Mutating a nanobody against an Auritidibacter YchJ-like protein

The target was the YchJ-like middle NTF2-like domain-containing protein from Auritidibacter.

Target sequence: MRVAEQCWIPLLRGERYAPTAEALMRSRYTAFAVADRDYVMRTRASQSRPEQVVLDPRQRYTALRIRDVVAGGSQDETGIVEFIAFSRDTHAGRIIQHERSQFIRQTLDDTPGCWVYLEGEIFEH

Starting nanobody (both chains numbered sequentially): QVQLVESGGGLVQAEGSLRLSCLVSGDVKNVLAIGWYRQAPGKQREFVARIIFGIILEYADSVRGRFTISKDNSKKTLYLQMGSLQPEDTAVYYCRLKSRDDYWGQGTQVTVSS

This is the structural model for those sequences.
Amino acid sequence: MRVAEQCWIPLLRGERYAPTAEALMRSRYTAFAVADRDYVMRTRASQSRPEQVVLDPRQRYTALRIRDVVAGGSQDETGIVEFIAFSRDTHAGRIIQHERSQFIRQTLDDTPGCWVYLEGEIFEH
Amino acid sequence: QVQLVESGGGLVQAEGSLRLSCLVSGDVKNVLAIGWYRQAPGKQREFVARIIFGIILEYADSVRGRFTISKDNSKKTLYLQMGSLQPEDTAVYYCRLKSRDDYWGQGTQVTVSS
């Protein structure tokens, strides 16, 4: 998560907001990698936000590949990003997460029109 | 090819009701939103109501509480139930489906007389 971490740190700190659904998805990937629970919760749509999120800081993320993008641009109100995330866990070994995620805009911290994650379809591999 | 065909428009008296339908033909993938827009003479097209990702309903403030959007997936049809109609609701109503592409219907005229 080296290059992506550096590009997305200002978003995690709330200094900037993701300009596209893909940028939001990538910033959330970084948040998972650095175990930033607050960012993961904050960027989840209110309709689907869980009571809490549990992140494993021992899980090492090794690669992220975008498979498809539907809308989600700077002028769009909705978007889909399909990705495959690769990580390793001490006990489970290599982990592959293939998800087709939905994104919408919501007001965050009095800033309207922010991209947030709604929910996704997870595929087996 | 995806096509949208609106129907159900017509002339109705104020305080009346009308139900618009939008038949979606073709194989539709990656639907982000489907909804209704309207354009009154001399005005810009404006948002009325939509269903986002099949679960989130949004309404323009001017129609909230009077209009209900719904869909029947088995009939591939989107509906707009319009109640308490006022002359200000007079417009051409368009169905819109947003996916990888942006699809619009031809529109159906709604005229509300006083």

All structures and binding outcomes here were computed, and none was measured.

The first mutant changed the nanobody's asparagine 30 to aspartate, phenylalanine 53 to leucine and serine 99 to lysine. Asn30, in CDR1, touched target Val70 and hydrogen-bonded to target Arg100. Phe53, in CDR2, lay across the target's strands at Thr78, Ile80, Gln102, Ile104 and Leu118, while Ser99, in CDR3, grazed Val70. The predicted effect was a large drop in binding relative to the start. No reliable complex emerged, and no single mutation could be blamed.

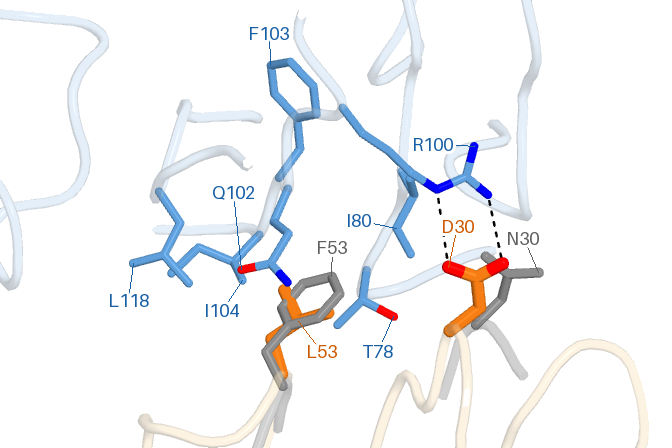
Phenylalanine 53 to leucine and asparagine 30 to aspartate, with old side chains gray, new ones orange and target residues, including Ile80, Arg100 and Ile104, blue. Throughout, dashed lines are the polar contacts of just the one model drawn; a bond that most other predictions lack is treated as absent in the text.

Next came arginine 50 to phenylalanine and arginine 100 to isoleucine. Arg50, in CDR2, brushed target Glu77. The nanobody's Arg100, in CDR3, formed a salt bridge with target Asp68 and rested on target Val70, close to the target's own Arg100. Recognition was predicted to deteriorate sharply. The nanobody found no clear placement, possibly for want of that salt bridge.

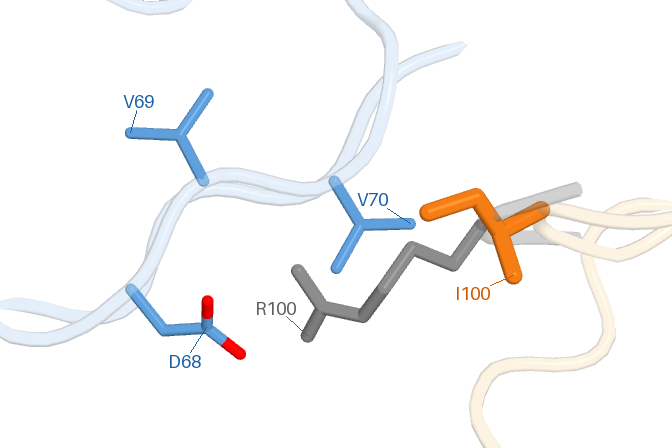
Arginine 100 to isoleucine beside target Asp68, Val69 and Val70.

Leucine 32 to threonine was paired with arginine 100 to methionine, again replacing the partner of target Asp68. Leu32, in CDR1, sat on target Thr78, Gly79 and Ile80. Once both were made, the modelled interaction was badly undermined, with no dependable pose. Losing either the hydrophobic contact or the charge could have done it.

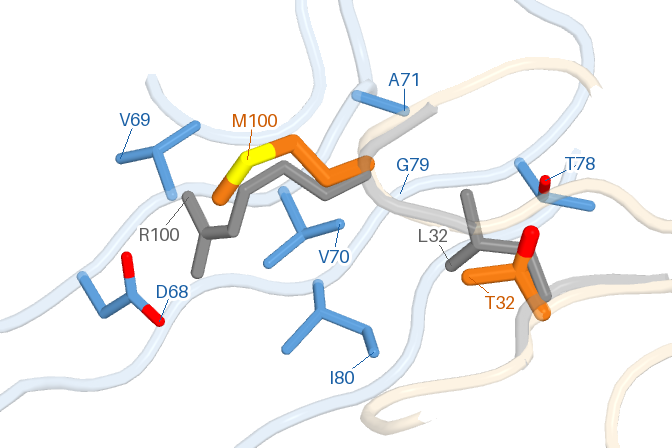
Leucine 32 to threonine and arginine 100 to methionine, overlaid on the earlier pose near target Asp68, Val70 and Ile80.

Isoleucine 55 to arginine altered a CDR2 residue that only skimmed target Leu118 and Glu119. Following this mutation, the target was predicted to be bound better than by the starting nanobody. Arg55 formed a salt bridge with Glu119, the likely source of the gain, since isoleucine offers a carboxylate no partner. Nanobody Arg50 and Ile52 also settled against target Glu77 and Thr78, respectively. This became the best design so far.

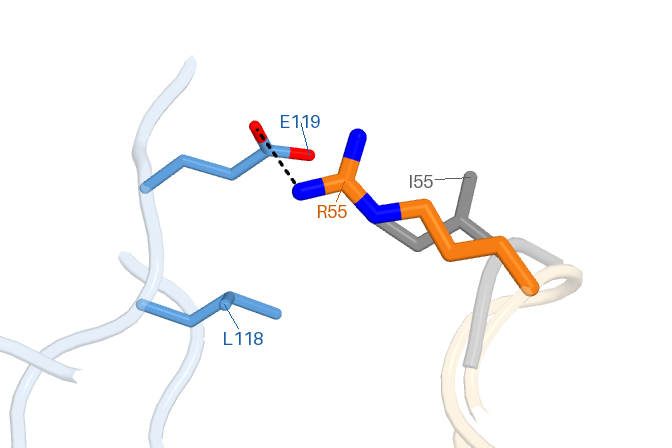
Isoleucine 55 to arginine beside target Leu118 and Glu119.

On that background came asparagine 30 to isoleucine and leucine 32 to isoleucine, at the hydrogen bond to target Arg100 and the contact around target Gly79. Together they greatly reduced predicted binding, leaving no convincing complex. Isoleucine branches nearer the backbone than leucine and may have fitted poorly at 32, though this pair could not show that.

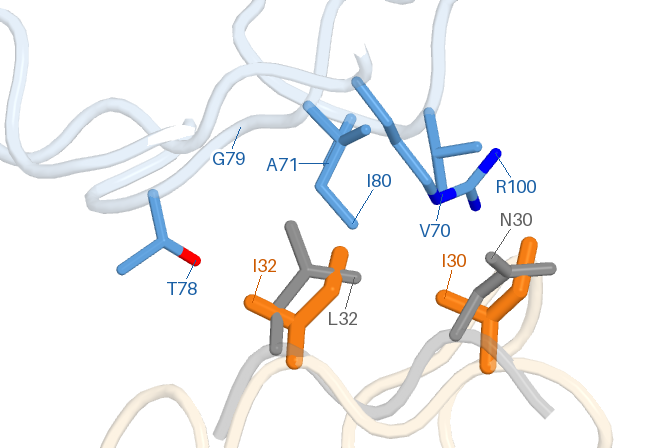
Asparagine 30 and leucine 32 each to isoleucine, near target Gly79, Ile80 and Arg100.

Another mutant combined isoleucine 56 to leucine with serine 99 to leucine. Ile56, in CDR2, leaned on target Leu118, and Ser99 just reached target Val70. With these made, recognition was expected to fall steeply. No trustworthy pose remained to show whether shape at 56 or bulk at 99 was responsible.

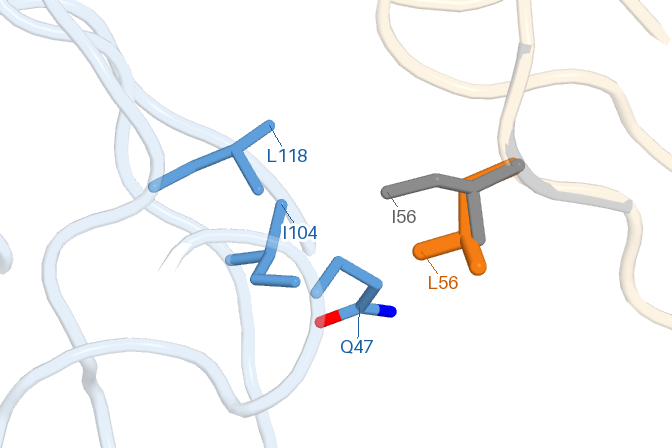
Isoleucine 56 to leucine, overlaid on the earlier pose near target Gln47, Ile104 and Leu118.

Leucine 32 to phenylalanine was tried alone, over target Thr78, Gly79 and Ile80. The computed interaction was severely weakened, and the nanobody had no settled position. Glycine's lack of a side chain probably left a shallow hollow that suited leucine better than a rigid ring.

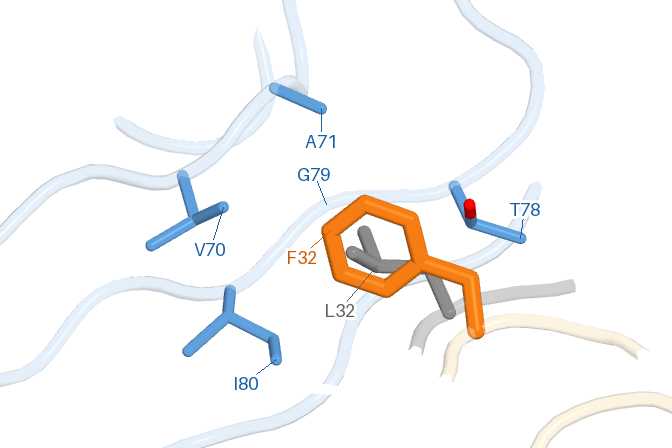
Leucine 32 to phenylalanine beside target Thr78, Gly79 and Ile80.

Asparagine 30 to serine came with leucine 57 to threonine. Asn30 hydrogen-bonded to target Arg100, while Leu57, in CDR2, had no lasting contact. Afterwards, the target was predicted to be held better than by the best design so far. Ser30 kept the hydrogen bond and touched target Val70, Thr57 stayed off the interface, and nanobody Arg50 stopped packing against target Glu77. The smaller serine may have fitted more easily, but the credit could not be divided. Both mutations were kept.

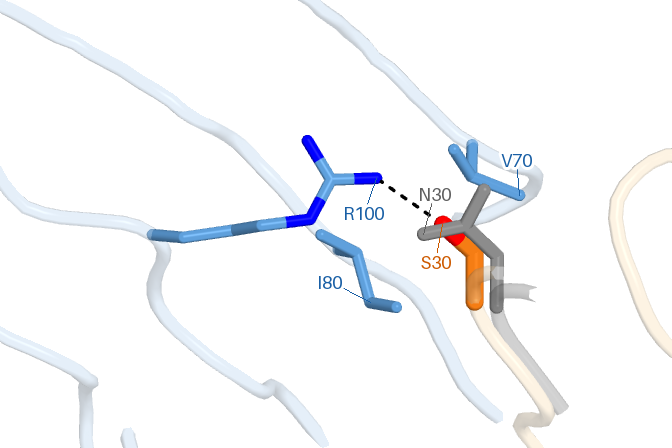
Asparagine 30 to serine beside target Val70, Ile80 and Arg100.

Leucine 32 to alanine and isoleucine 56 to arginine followed. Leu32 now covered target Ala71 as well as Thr78 to Ile80, and Ile56 met target Leu118. The effect on predicted binding was a large reduction. Ala32 scarcely reached its patch, whereas Arg56 kept the Leu118 contact and gained a salt bridge to target Glu119. That bridge and several new contacts elsewhere apparently could not replace leucine's packing.

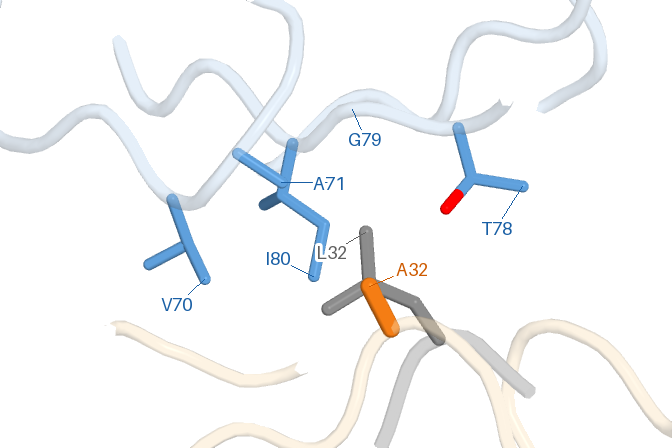
Leucine 32 to alanine beside target Ala71, Thr78 and Ile80.

The next mutant carried serine 30 to asparagine, glutamate 58 to lysine (CDR2) and lysine 98 to alanine (CDR3). Only Ser30 had steady partners, target Val70 and Arg100. Recognition was predicted to worsen. Asn30 kept both partners and the other two gained none, so the contacts did not explain the loss.

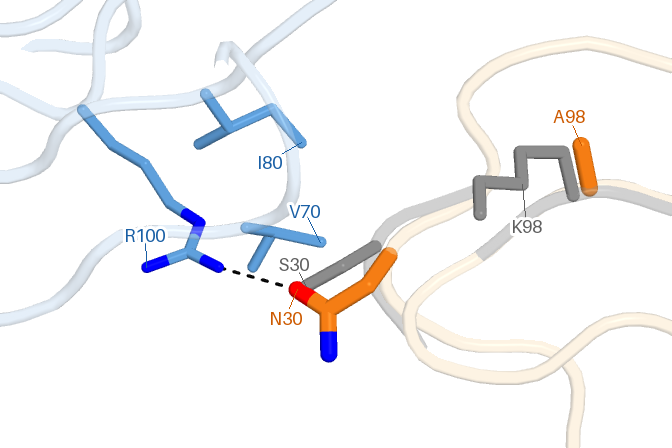
Serine 30 to asparagine and lysine 98 to alanine, with target Val70, Ile80 and Arg100.

Serine 30 to isoleucine, on its own, changed the same neighbour of target Val70 and Arg100. Once it was made, the modelled interaction stayed about level with the best design so far. Ile30 kept the Val70 contact without the hydrogen bond, and the two chains' Arg100 residues were no longer close, so reduced repulsion may have offset the loss. Serine stayed, but the result pointed to position 32 as the problem in the earlier double isoleucine mutant.

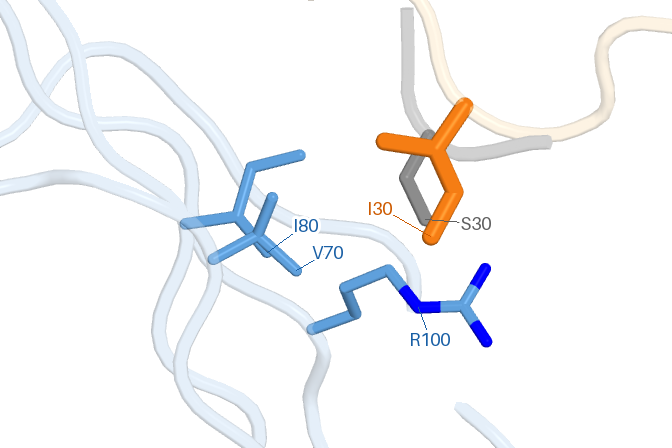
Serine 30 to isoleucine beside target Val70, Ile80 and Arg100.

Alanine 33 to serine (CDR1), glutamate 58 to lysine and serine 99 to alanine were then made together. Of the old residues, only Ser99 reached the target, lightly, at Val70. Following these, predicted binding was better, and all three were carried forward. Ser33 made no steady contact, Lys58 brushed target Arg105 and Ala99 still grazed Val70. Such faint contacts offered no clear explanation.

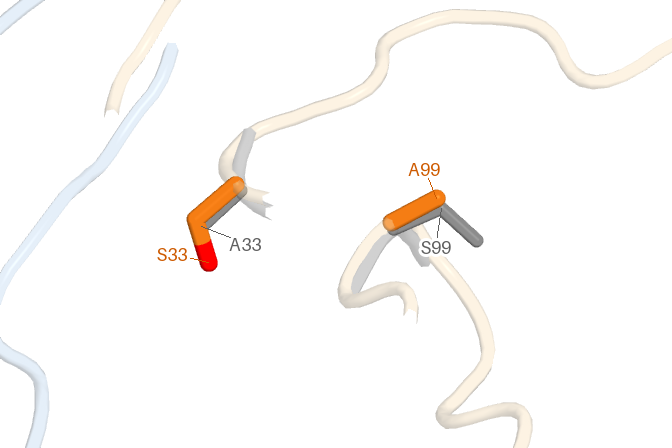
Serine 99 to alanine and alanine 33 to serine, with no target residue near enough to draw.

Leucine 32 to aspartate again changed the residue lying on target Thr78, Gly79 and Ile80. It cut predicted binding drastically, and no credible complex formed. Burying a short, charged side chain on this uncharged patch was probably too costly.

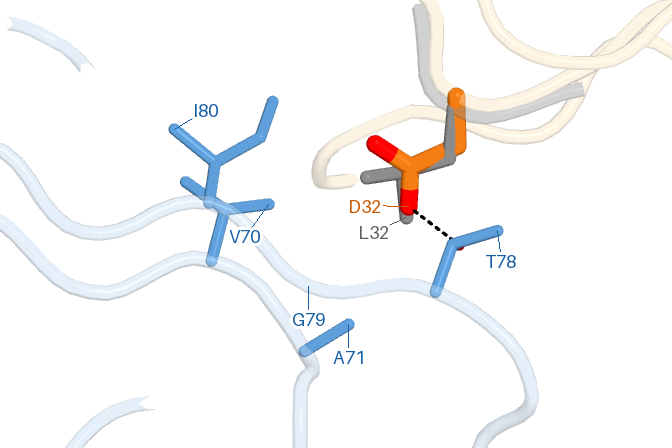
Leucine 32 to aspartate beside target Thr78, Gly79 and Ile80.

Phenylalanine 53 to tyrosine added a hydroxyl to the ring seated among target Thr78, Ile80, Gln102, Ile104 and Leu118. Recognition was predicted to deteriorate greatly. Tyr53 kept those neighbours and hydrogen-bonded to the target backbone at Gly79 and Phe103, but the pose shifted and nanobody Ile56 lost a contact with target Gln47. Making room for the hydroxyl likely cost more than the hydrogen bonds returned.

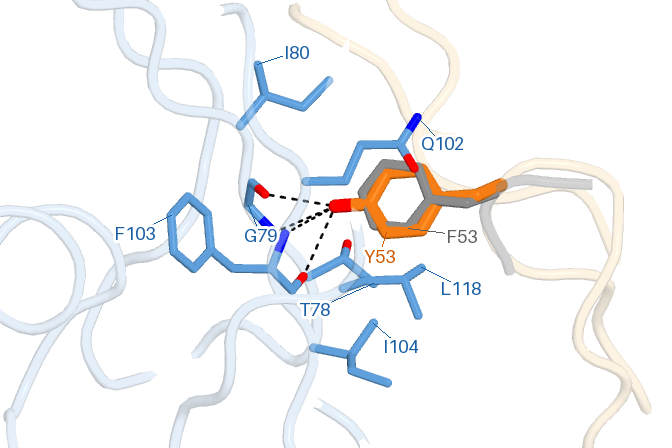
Phenylalanine 53 to tyrosine among target Gly79, Ile80, Phe103 and Ile104.

Leucine 32 to valine and phenylalanine 53 to isoleucine altered both residues that shared target Thr78 and Ile80. With both in place, the computed interaction was heavily undermined and the placement uncertain. The smaller, beta-branched side chains presumably covered the strands less well.

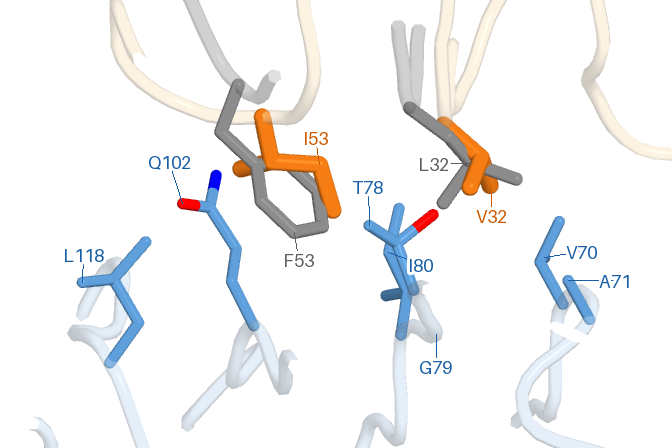
Leucine 32 to valine and phenylalanine 53 to isoleucine near target Thr78, Ile80 and Leu118.

Leucine 32 to phenylalanine, isoleucine 52 to leucine and phenylalanine 53 to glycine changed those same two residues plus a CDR2 neighbour that skimmed target Thr78 and Ile104. Following these, the target was predicted to be bound far worse than by the best design so far. The nanobody docked differently, with Phe32 on target Ile96 and His125, Leu52 on target Ile122 and Glu124, and a backbone hydrogen bond from Gly53 to target Gln59. Losing the original hydrophobic anchors probably let it wander.

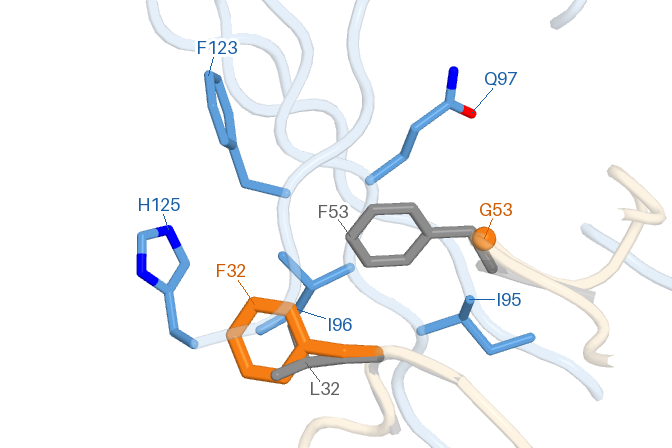
Phenylalanine 53 to glycine and leucine 32 to phenylalanine, with the old nanobody overlaid on the new pose near target Ile96, Phe123 and His125.

The best design overall combined asparagine 30 to serine, alanine 33 to serine, isoleucine 55 to arginine, leucine 57 to threonine, glutamate 58 to lysine and serine 99 to alanine. It was predicted to bind far better than the start, with a confidently modelled interface.

Final sequence: QVQLVESGGGLVQAEGSLRLSCLVSGDVKSVLSIGWYRQAPGKQREFVARIIFGRITKYADSVRGRFTISKDNSKKTLYLQMGSLQPEDTAVYYCRLKARDDYWGQGTQVTVSS

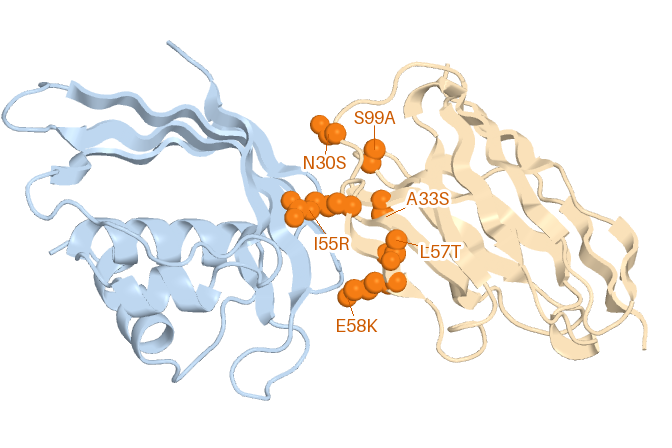
The final complex, with the target pale blue, the nanobody pale orange and side chains differing from the start as orange spheres.

For this target, the predictions favored two closely fitted hydrophobic anchors: leucine at nanobody position 32, over target Thr78 to Ile80, and phenylalanine at 53, reaching from there to Ile104 and Leu118. Around them, they favored arginine at 55 for target Glu119. Arginine at 100 for target Asp68 and isoleucine at 56 for target Gln47 and Leu118 also looked worth keeping, though neither was mutated alone. Position 30 was more forgiving, accepting serine or isoleucine. The main thing to avoid was changing the size, branching or polarity of either anchor: every mutant that did so was predicted to bind far worse, even when it gained hydrogen bonds or a salt bridge.